Interviewer: The target is the bacterial large ribosomal subunit protein uL22: MAFAVARARYLRIAPRKLRLVADLIRGKTVEEARTMLAYSLKRGAPLLSKVLESAVANAEYVATERNERIDSEEMLVTWITVDEGPTLRRFRPQPRGRATRIRKRSSHVELWLGEAVEAEEGAGVKATR

The starting antibody, numbered sequentially along each chain, is: VH: EVQLQESGPSLVKPSQTLSLTCSVTGDSSKRVLISWIRKFPGNKLEYMGYIFDEEHIGYHPSLKSRISITRDTSKNQYYLQLNSVTTEDTATYYCARDFLLYWGQGTSVTVSS VL: DIVLTQSPATLSVTPGDSVSLSCRASQSVSKDLHWYQQKSHESPRLLIKYISKSLSGIPSRFSGSGSGTDFTLSINSVETEDFGMYFCQQRYTKIMTFGGGTKLEIK

This is the structural model for those sequences.
């Protein structure tokens, strides 16, 4: 079983918002994930798309280095985690000289790709031990 | 054909360091994720942590101050070190790979005086 | 962090019965919920990943369902080889957690 991983830190989006997009692609093939992210209007979609493509590039690099053929489109998003990053505090000017404190949350994400096919056969008979 | 085998002492005294080795055989030419899991008396499982490479290591927060997971890729061996053990660390210890798809047979460790 | 509560703790059945094992998460784990079986004197074995995706070689009588925080492992027509412990596990966070287990035993 081969894996590839990509990480992006300090993404300027709240973790809860990014997790909603991550949930769309969790367990999907690269092909499905690309499609879902391309048609999503959520702000996290282009951020995760970049991470996904980085993981795909990492997988293809390893395969080339080992003279292995892979079907990167059929690889699965086997694990994706979104962690809270630092929160930046900013001010927004308001009428009459006041300022409103705003919070700019950030996220760290890891995305793991694994080889496909194992689970889709899994309704079958127990083979051995 | 993938096999994992845990090895190490079966008895450790309180305050000592528990050191275990996971030896991986079979399809070992690939980059792998190795996890350590323990099962307490009473059948409770605890995920202890993982290593993929030196930049991707994770530990259970309750163990972070006293756990270390390392590897020697030339020997295809993975190591668990748990410092300052107490009787509460008595458990069966497993190594597993590929998000707990393949498990070793486990090694029983008792912590007592 | 994420607590998985399995119920019942013990389930006594006769071979041929159909059963359901419950796993409830303290917060949403999306689809990152997985099921393991552990028979006496054996290591845990992954049965089902991502709620409902069975692994190769797993008998079709095992199935999973659920979403978000409530999940079920179903065994249709229990066989004698099915007795043992069953654990759910989440991977939604980097610190994976397991449920407390359900023991499936012969009545």
């Amino acid at each position: 079983m081969a894996f590839a991983v990509a990480r992006a830190r300090y993404l300027r989006i709240a973790p809860r918002k990014l997790r909603l997009v991550a949930d769309l692609i969790r367990g999907k093939t690269v092909e499905e994930a690309r499609t879902m992210l391309a048609y999503s209007l959520k702000r996290g979609a282009p951020l995760l798309s970049k991470v996904l493509e980085s993981a795909v590039a990492n997988a293809e690099y390893v395969a080339t280095e080992r003279n292995e053929r892979i079907d990167s489109e059929e690889m699965l998003v086997t694990w994706i985690t979104v962690d809270e990053g630092p929160t930046l505090r900013r001010f927004r000017p308001q009428p009459r000289g006041r300022a409103t404190r705003i919070r700019k949350r950030s996220s760290h994400v890891e995305l793991w790709l694994g080889e496909a096919v194992e689970a889709e056969e899994g309704a079958g008979v127990k083979a051995t031990r | 054909e993938v096999q994992l085998q845990e090895s190490g002492p079966s008895l450790v005294k309180p305050s000592q360091t528990l050191s275990l080795t996971c030896s991986v055989t079979g399809d070992s030419s690939k980059r792998v994720l190795i996890s350590w899991i323990r099962k307490f008396p009473g059948n409770k499982l605890e995920y202890m942590g993982y290593i993929f490479d030196e930049e991707h290591i994770g530990y259970h927060p309750s163990l972070k101050s006293r756990i270390s997971i390392t590897r020697d890729t030339s020997k295809n061996q993975y190591y668990l070190q748990l410092n300052s053990v107490t009787t509460e660390d008595t458990a069966t210890y497993y190594c597993a790979r590929d998000f707990l798809l393949y498990w070793g047979q486990g090694t029983s460790v008792t912590v007592s005086s | 962090d994420i607590v998985l509560t399995q119920s019942p703790a013990t389930l006594s059945v006769t071979p041929g019965d159909s059963v359901s094992l419950s796993c409830r998460a303290s917060q949403s784990v999306s689809k990152d919920l997985h099921w393991y079986q552990q028979k006496s004197h054996e290591s845990p074995r992954l049965l089902i990943k991502y709620i409902s995706k069975s692994l190769s070689g797993i008998p079709s009588r095992f199935s999973g369902s659920g979403s978000g925080t409530d999940f079920t492992l179903s065994i249709n027509s229990v066989e004698t080889e099915d007795f043992g412990m069953y654990f759910c596990q989440q991977r939604y966070t980097k610190i994976m957690t397991f449920g407390g287990g359900t023991k499936l035993e012969i009545k």

Designer: All the complexes here are modeled, so structures and binding outcomes are predictions rather than measurements.

Interviewer: How does predicted binding shift, if at all, with heavy R31Q?

Designer: It hardly shifts. In CDR-H1, arginine only grazes target M1, F3, V62 and R66, and glutamine brushes most of the same residues. With so little contact, the charge seems dispensable. The starting design remains the reference.

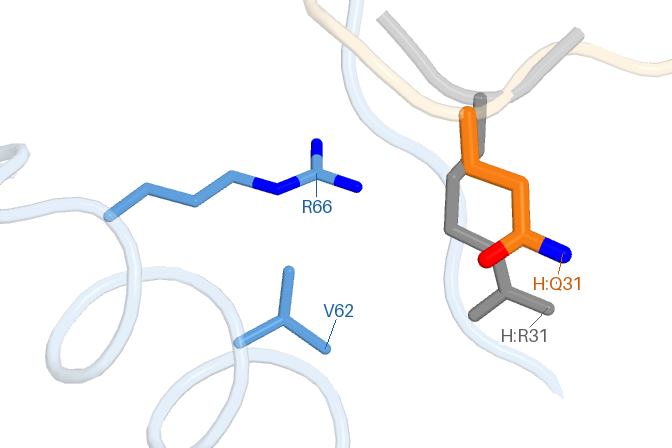
Heavy R31Q near target V62 and R66, with the old side chain gray, the new one orange and target residues blue. Dashes in these pictures mark polar contacts in a single prediction; the text goes by what most predictions agree on, which may be fewer bonds.

Interviewer: Would light Y50N be a predicted gain or loss?

Designer: A loss. This CDR-L2 tyrosine rests against target G27 and hydrogen-bonds to the T78 backbone. Asparagine, probably too short, does neither, and the antibody settles into a different pose.

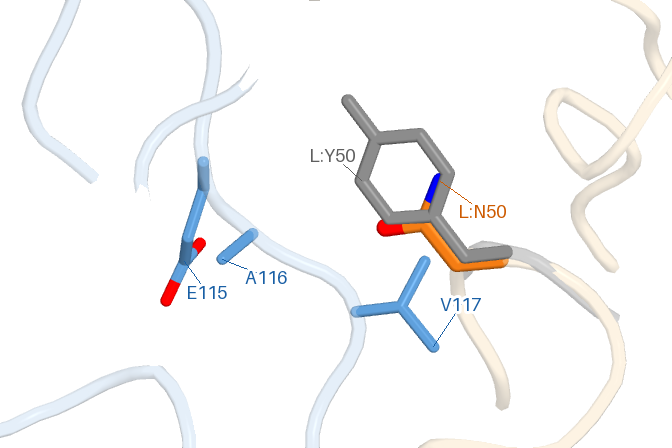
Light Y50N with target E115, A116 and V117.

Interviewer: Is modeled binding better after light Y50K, or not?

Designer: It's far worse, with no reliable placement on the target. Lysine has length but no flat ring, and it brings positive charge near target R26 and K28. Both replacements suggest the tyrosine matters, so it stays.

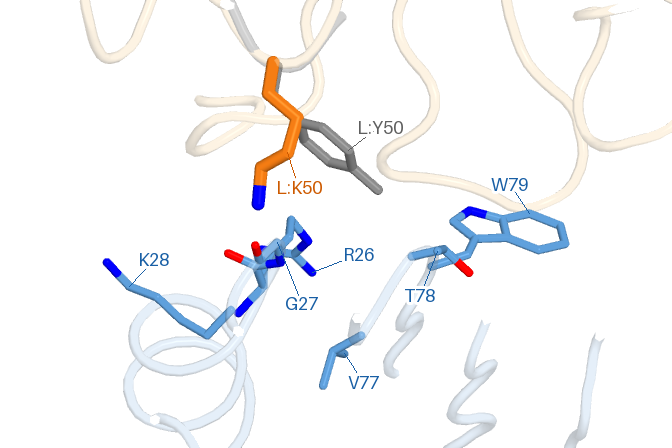
Light Y50K with target R26, G27, K28, V77, T78 and W79.

Interviewer: Does heavy E55Q leave predicted binding unchanged?

Designer: Yes, essentially. This CDR-H2 residue hydrogen-bonds to target R7 through its own backbone, which glutamine does equally well. The reference keeps glutamate.

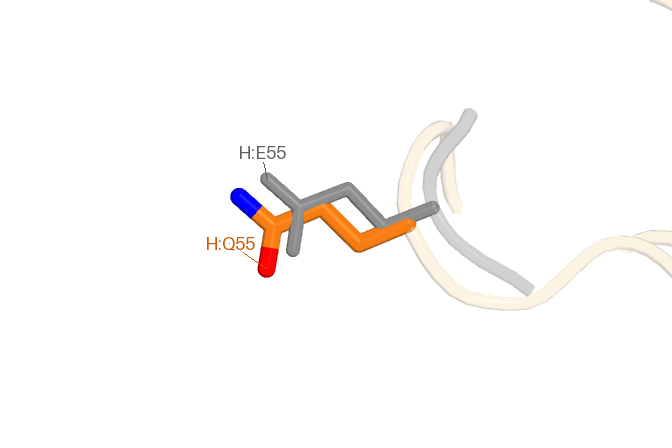
Heavy E55Q, with no target residue near enough to draw.

Interviewer: How does predicted binding shift with heavy F52I + light K49P + light R91E?

Designer: Sharply downward, leaving no dependable pose. Heavy F52 had packed against target F3, V5 and W112, light R91 had bonded through its backbone to W79, and light K49 had only skimmed A119. Losing a ring, putting proline in the framework or reversing a charge could each hurt, and this design can't separate them.

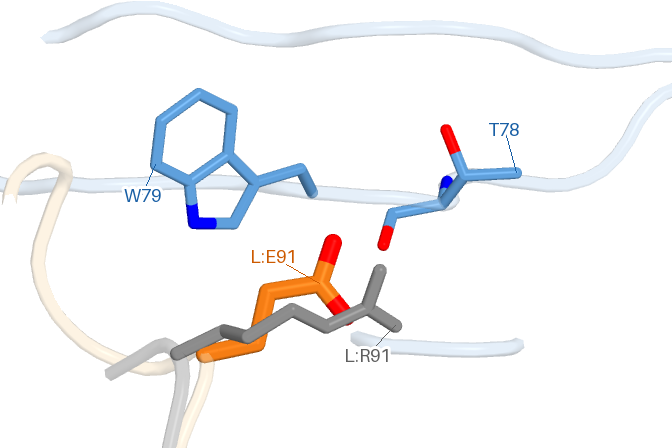
Light R91E with target T78 and W79.

Interviewer: Is light S30R expected to be a gain or a loss?

Designer: A large loss. The small CDR-L1 serine hydrogen-bonds to target D23. Arginine might look like a partner for that acid, yet no convincing complex forms. Its bulk, or its charge beside target R26, may be responsible.

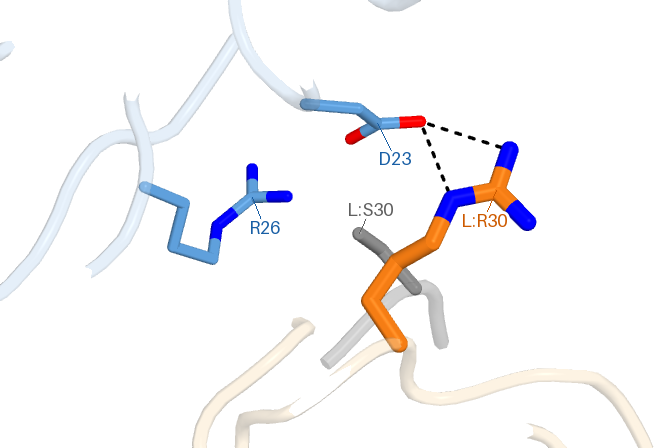
Light S30R with target D23 and R26.

Interviewer: Is predicted binding better after light S30Y?

Designer: No, it's worse. The D23 bond disappears, tyrosine only brushes target R26, and the pose moves. Since a neutral large residue also loses, limited room is the likelier shared explanation. Serine stays.

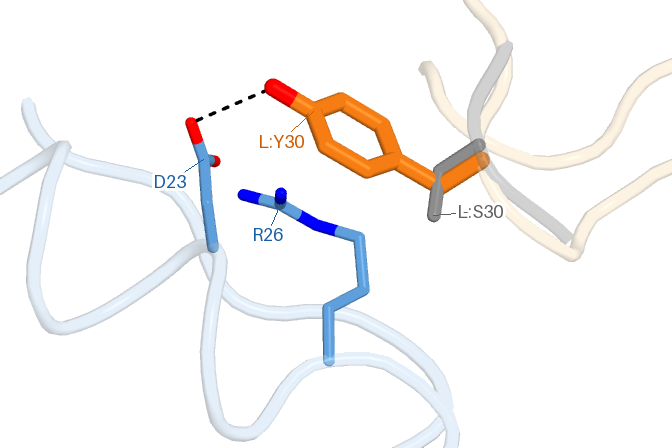
Light S30Y with target D23 and R26.

Interviewer: Does heavy H56Y leave modeled binding unchanged?

Designer: No, it goes up. Histidine in CDR-H2 packs only against target V5, while tyrosine also reaches R7, E110 and W112. Heavy E55 gains a salt bridge to R7 too. A few contacts fade elsewhere, but the larger ring seems to cover these strands better. This becomes the reference.

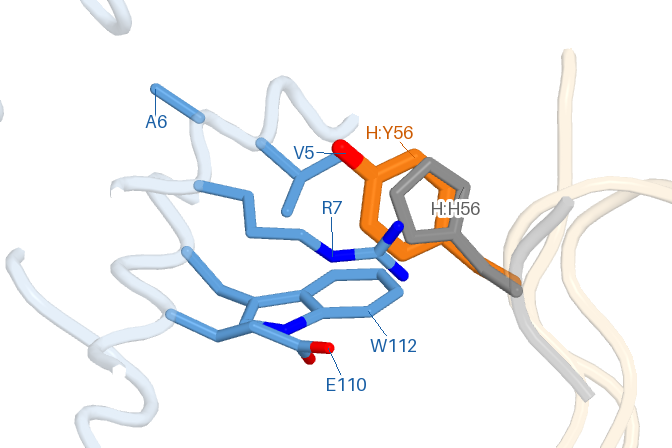
Heavy H56Y with target V5, A6, R7, E110 and W112.

Interviewer: Which way does light R91S shift the prediction, if at all?

Designer: Steeply downward, with no trustworthy pose. Besides its backbone bond to target W79, this CDR-L3 arginine hydrogen-bonds to the T78 backbone in the reference. Serine probably can't reach that far, so arginine stays.

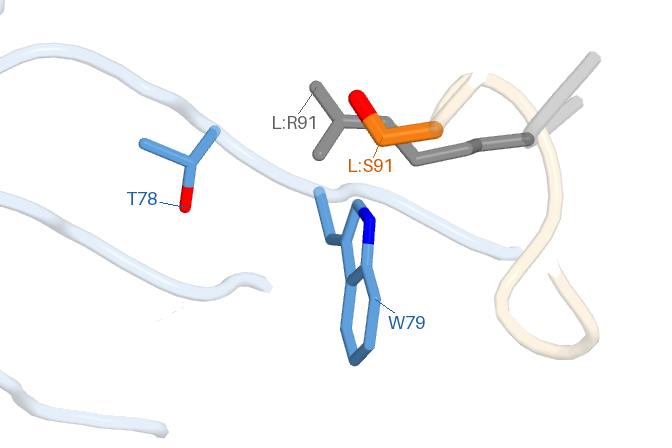
Light R91S with target T78 and W79.

Interviewer: Would heavy R31Y + heavy L33M + heavy F52Y be a predicted gain or loss?

Designer: A gain. Where arginine barely made contact, Y31 lies against target helix residues V62, E65 and R66, hydrogen-bonds to E65 and pairs backbone to backbone with F3. M33 adds target W79 to leucine's contact with W112. Y52 keeps phenylalanine's packing and adds a hydrogen bond to the target F3 backbone. The credit can't be divided from this design alone, and all three enter the reference.

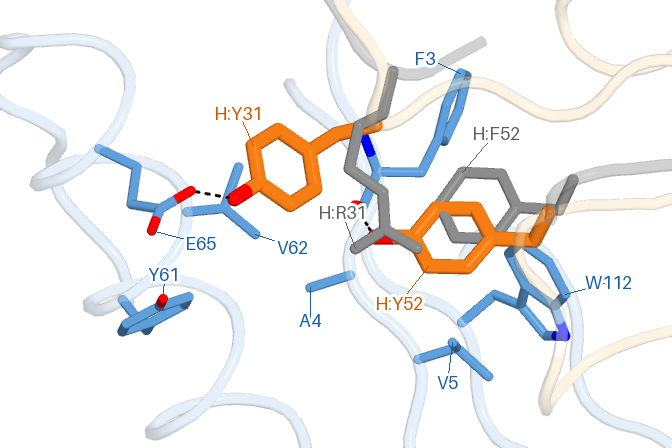
Heavy R31Y and F52Y with target F3, A4, V5, Y61, V62, E65 and W112.

Interviewer: Is modeled binding better after light M96L, or not?

Designer: Not better, just about the same. Either side chain packs from CDR-L3 against target W79, suggesting that a medium-sized hydrophobic residue suffices. Methionine stays.

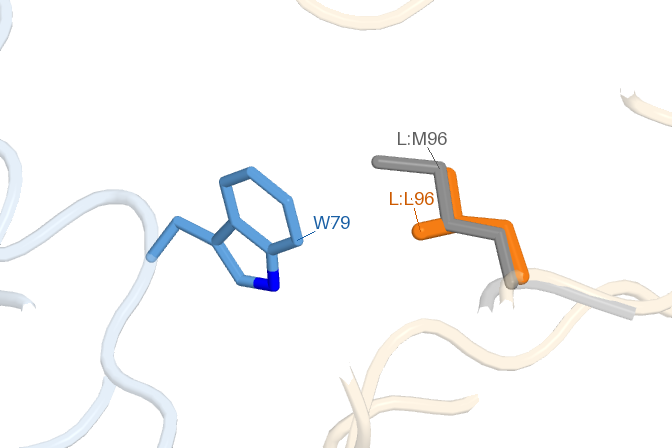
Light M96L with target W79.

Interviewer: Does heavy Y31N leave predicted binding unchanged?

Designer: No, it goes down. Asparagine keeps the backbone pairing with target F3, touches A2 and hydrogen-bonds to R66, but gives up the packing along the helix and the E65 bond. That points to the tyrosine side chain itself contributing, and it stays.

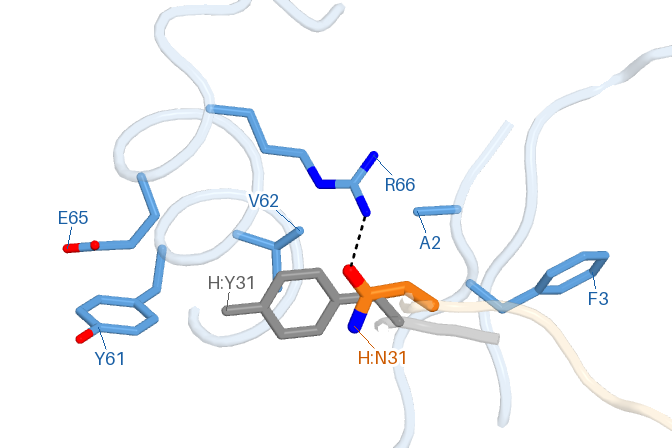
Heavy Y31N with target A2, F3, Y61, V62, E65 and R66.

Interviewer: How does predicted binding shift with heavy M33L?

Designer: Far downward. Leucine touches target W112 but not W79, the pose moves, and heavy Y31 loses its bonds to F3 and E65. The starting design accommodated leucine, so flexible methionine may matter particularly alongside the new tyrosines. We keep it.

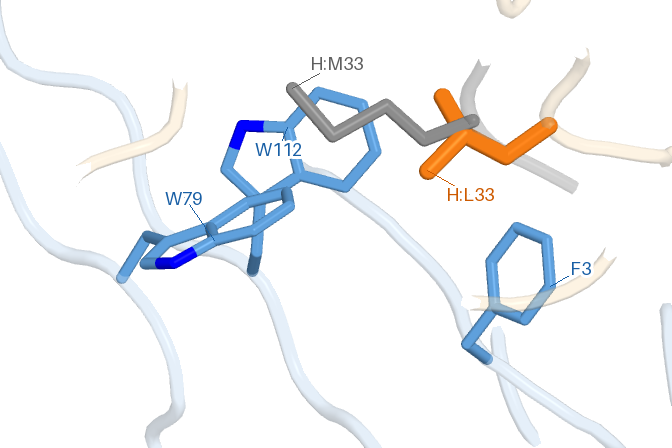
Heavy M33L with target F3, W79 and W112.

Interviewer: Is heavy S29N expected to be a gain or a loss?

Designer: A gain, though the contacts don't really explain it. Serine grazes target R66, and asparagine has no consistent contact. Neighboring heavy K30 gains a backbone hydrogen bond to R66, so CDR-H1 may settle differently. This is the new reference.

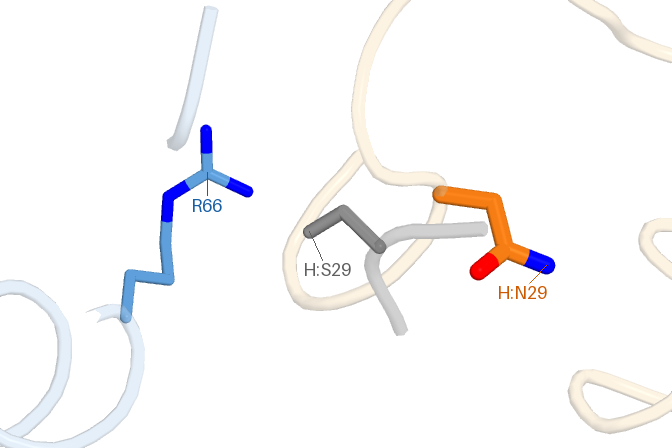
Heavy S29N with target R66.

Interviewer: Is predicted binding better after light K31N?

Designer: Better, yes. This CDR-L1 lysine sits close to the like charge of target K28. Asparagine plausibly relieves that repulsion, and it packs against target R26 and hydrogen-bonds to its backbone. Heavy N29 now also engages target M1, A2 and R66. The mutation joins the reference.

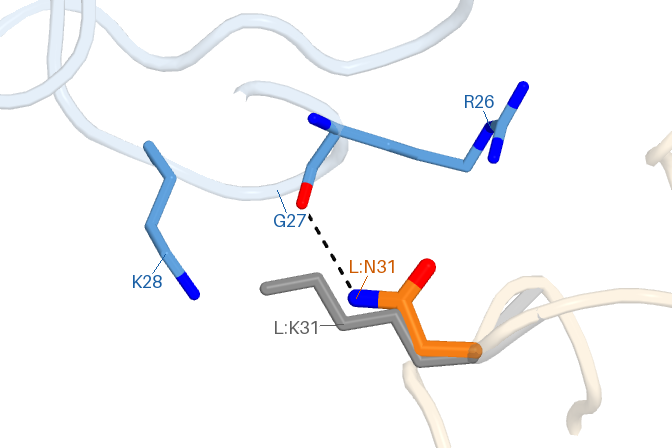
Light K31N with target R26, G27 and K28.

Interviewer: Does light Y92L leave modeled binding unchanged?

Designer: No, it goes down. The CDR-L3 tyrosine packs against target R19 and R26, as aromatic rings often do with arginines. Leucine merely skims R26, I80 and T81, and heavy N29 loses its new contacts. Tyrosine stays.

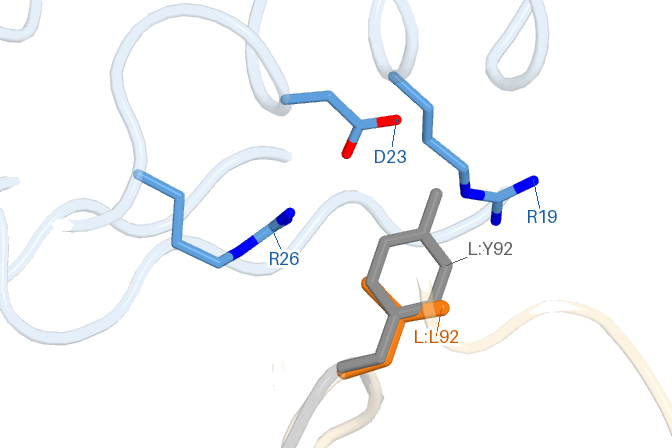
Light Y92L with target R19, D23 and R26.

Interviewer: Which design comes out best overall?

Designer: The one with heavy S29N + R31Y + L33M + F52Y + H56Y and light K31N. It is predicted to bind far better than the start, with a confidently modeled interface.

Its sequence is: VH: EVQLQESGPSLVKPSQTLSLTCSVTGDSNKYVMISWIRKFPGNKLEYMGYIYDEEYIGYHPSLKSRISITRDTSKNQYYLQLNSVTTEDTATYYCARDFLLYWGQGTSVTVSS VL: DIVLTQSPATLSVTPGDSVSLSCRASQSVSNDLHWYQQKSHESPRLLIKYISKSLSGIPSRFSGSGSGTDFTLSINSVETEDFGMYFCQQRYTKIMTFGGGTKLEIK

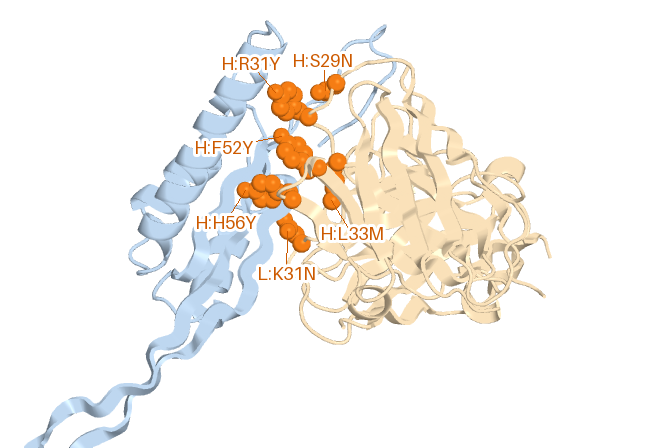
The final complex, with the target pale blue, the binder pale orange and the changed side chains as orange spheres.

Interviewer: What does this target want from a binder?

Designer: The predictions favor aromatic and hydrophobic cover for target F3, V5, W79 and W112, supplied by heavy Y50, Y52, Y56 and F99, with methionine at heavy 33 and methionine or leucine at light 96. They favor tyrosine at heavy 31 against the target helix, and asparagine beside it at heavy 29.

Around target D23 to K28, they prefer small serine at light 30, neutral asparagine at light 31 and tyrosine at light 92, while light D32 pairs with target R26. Light Y50 and R91 reach the target T78 backbone, and light K94 forms salt bridges with target D83 and E110, though the roles of D32 and K94 remain untested.

They disfavor bulk at light 30, positive charge at light 31 or 50, shorter side chains at light 50, 91 or 92, and a return to leucine at heavy 33 once the neighboring tyrosines are in place.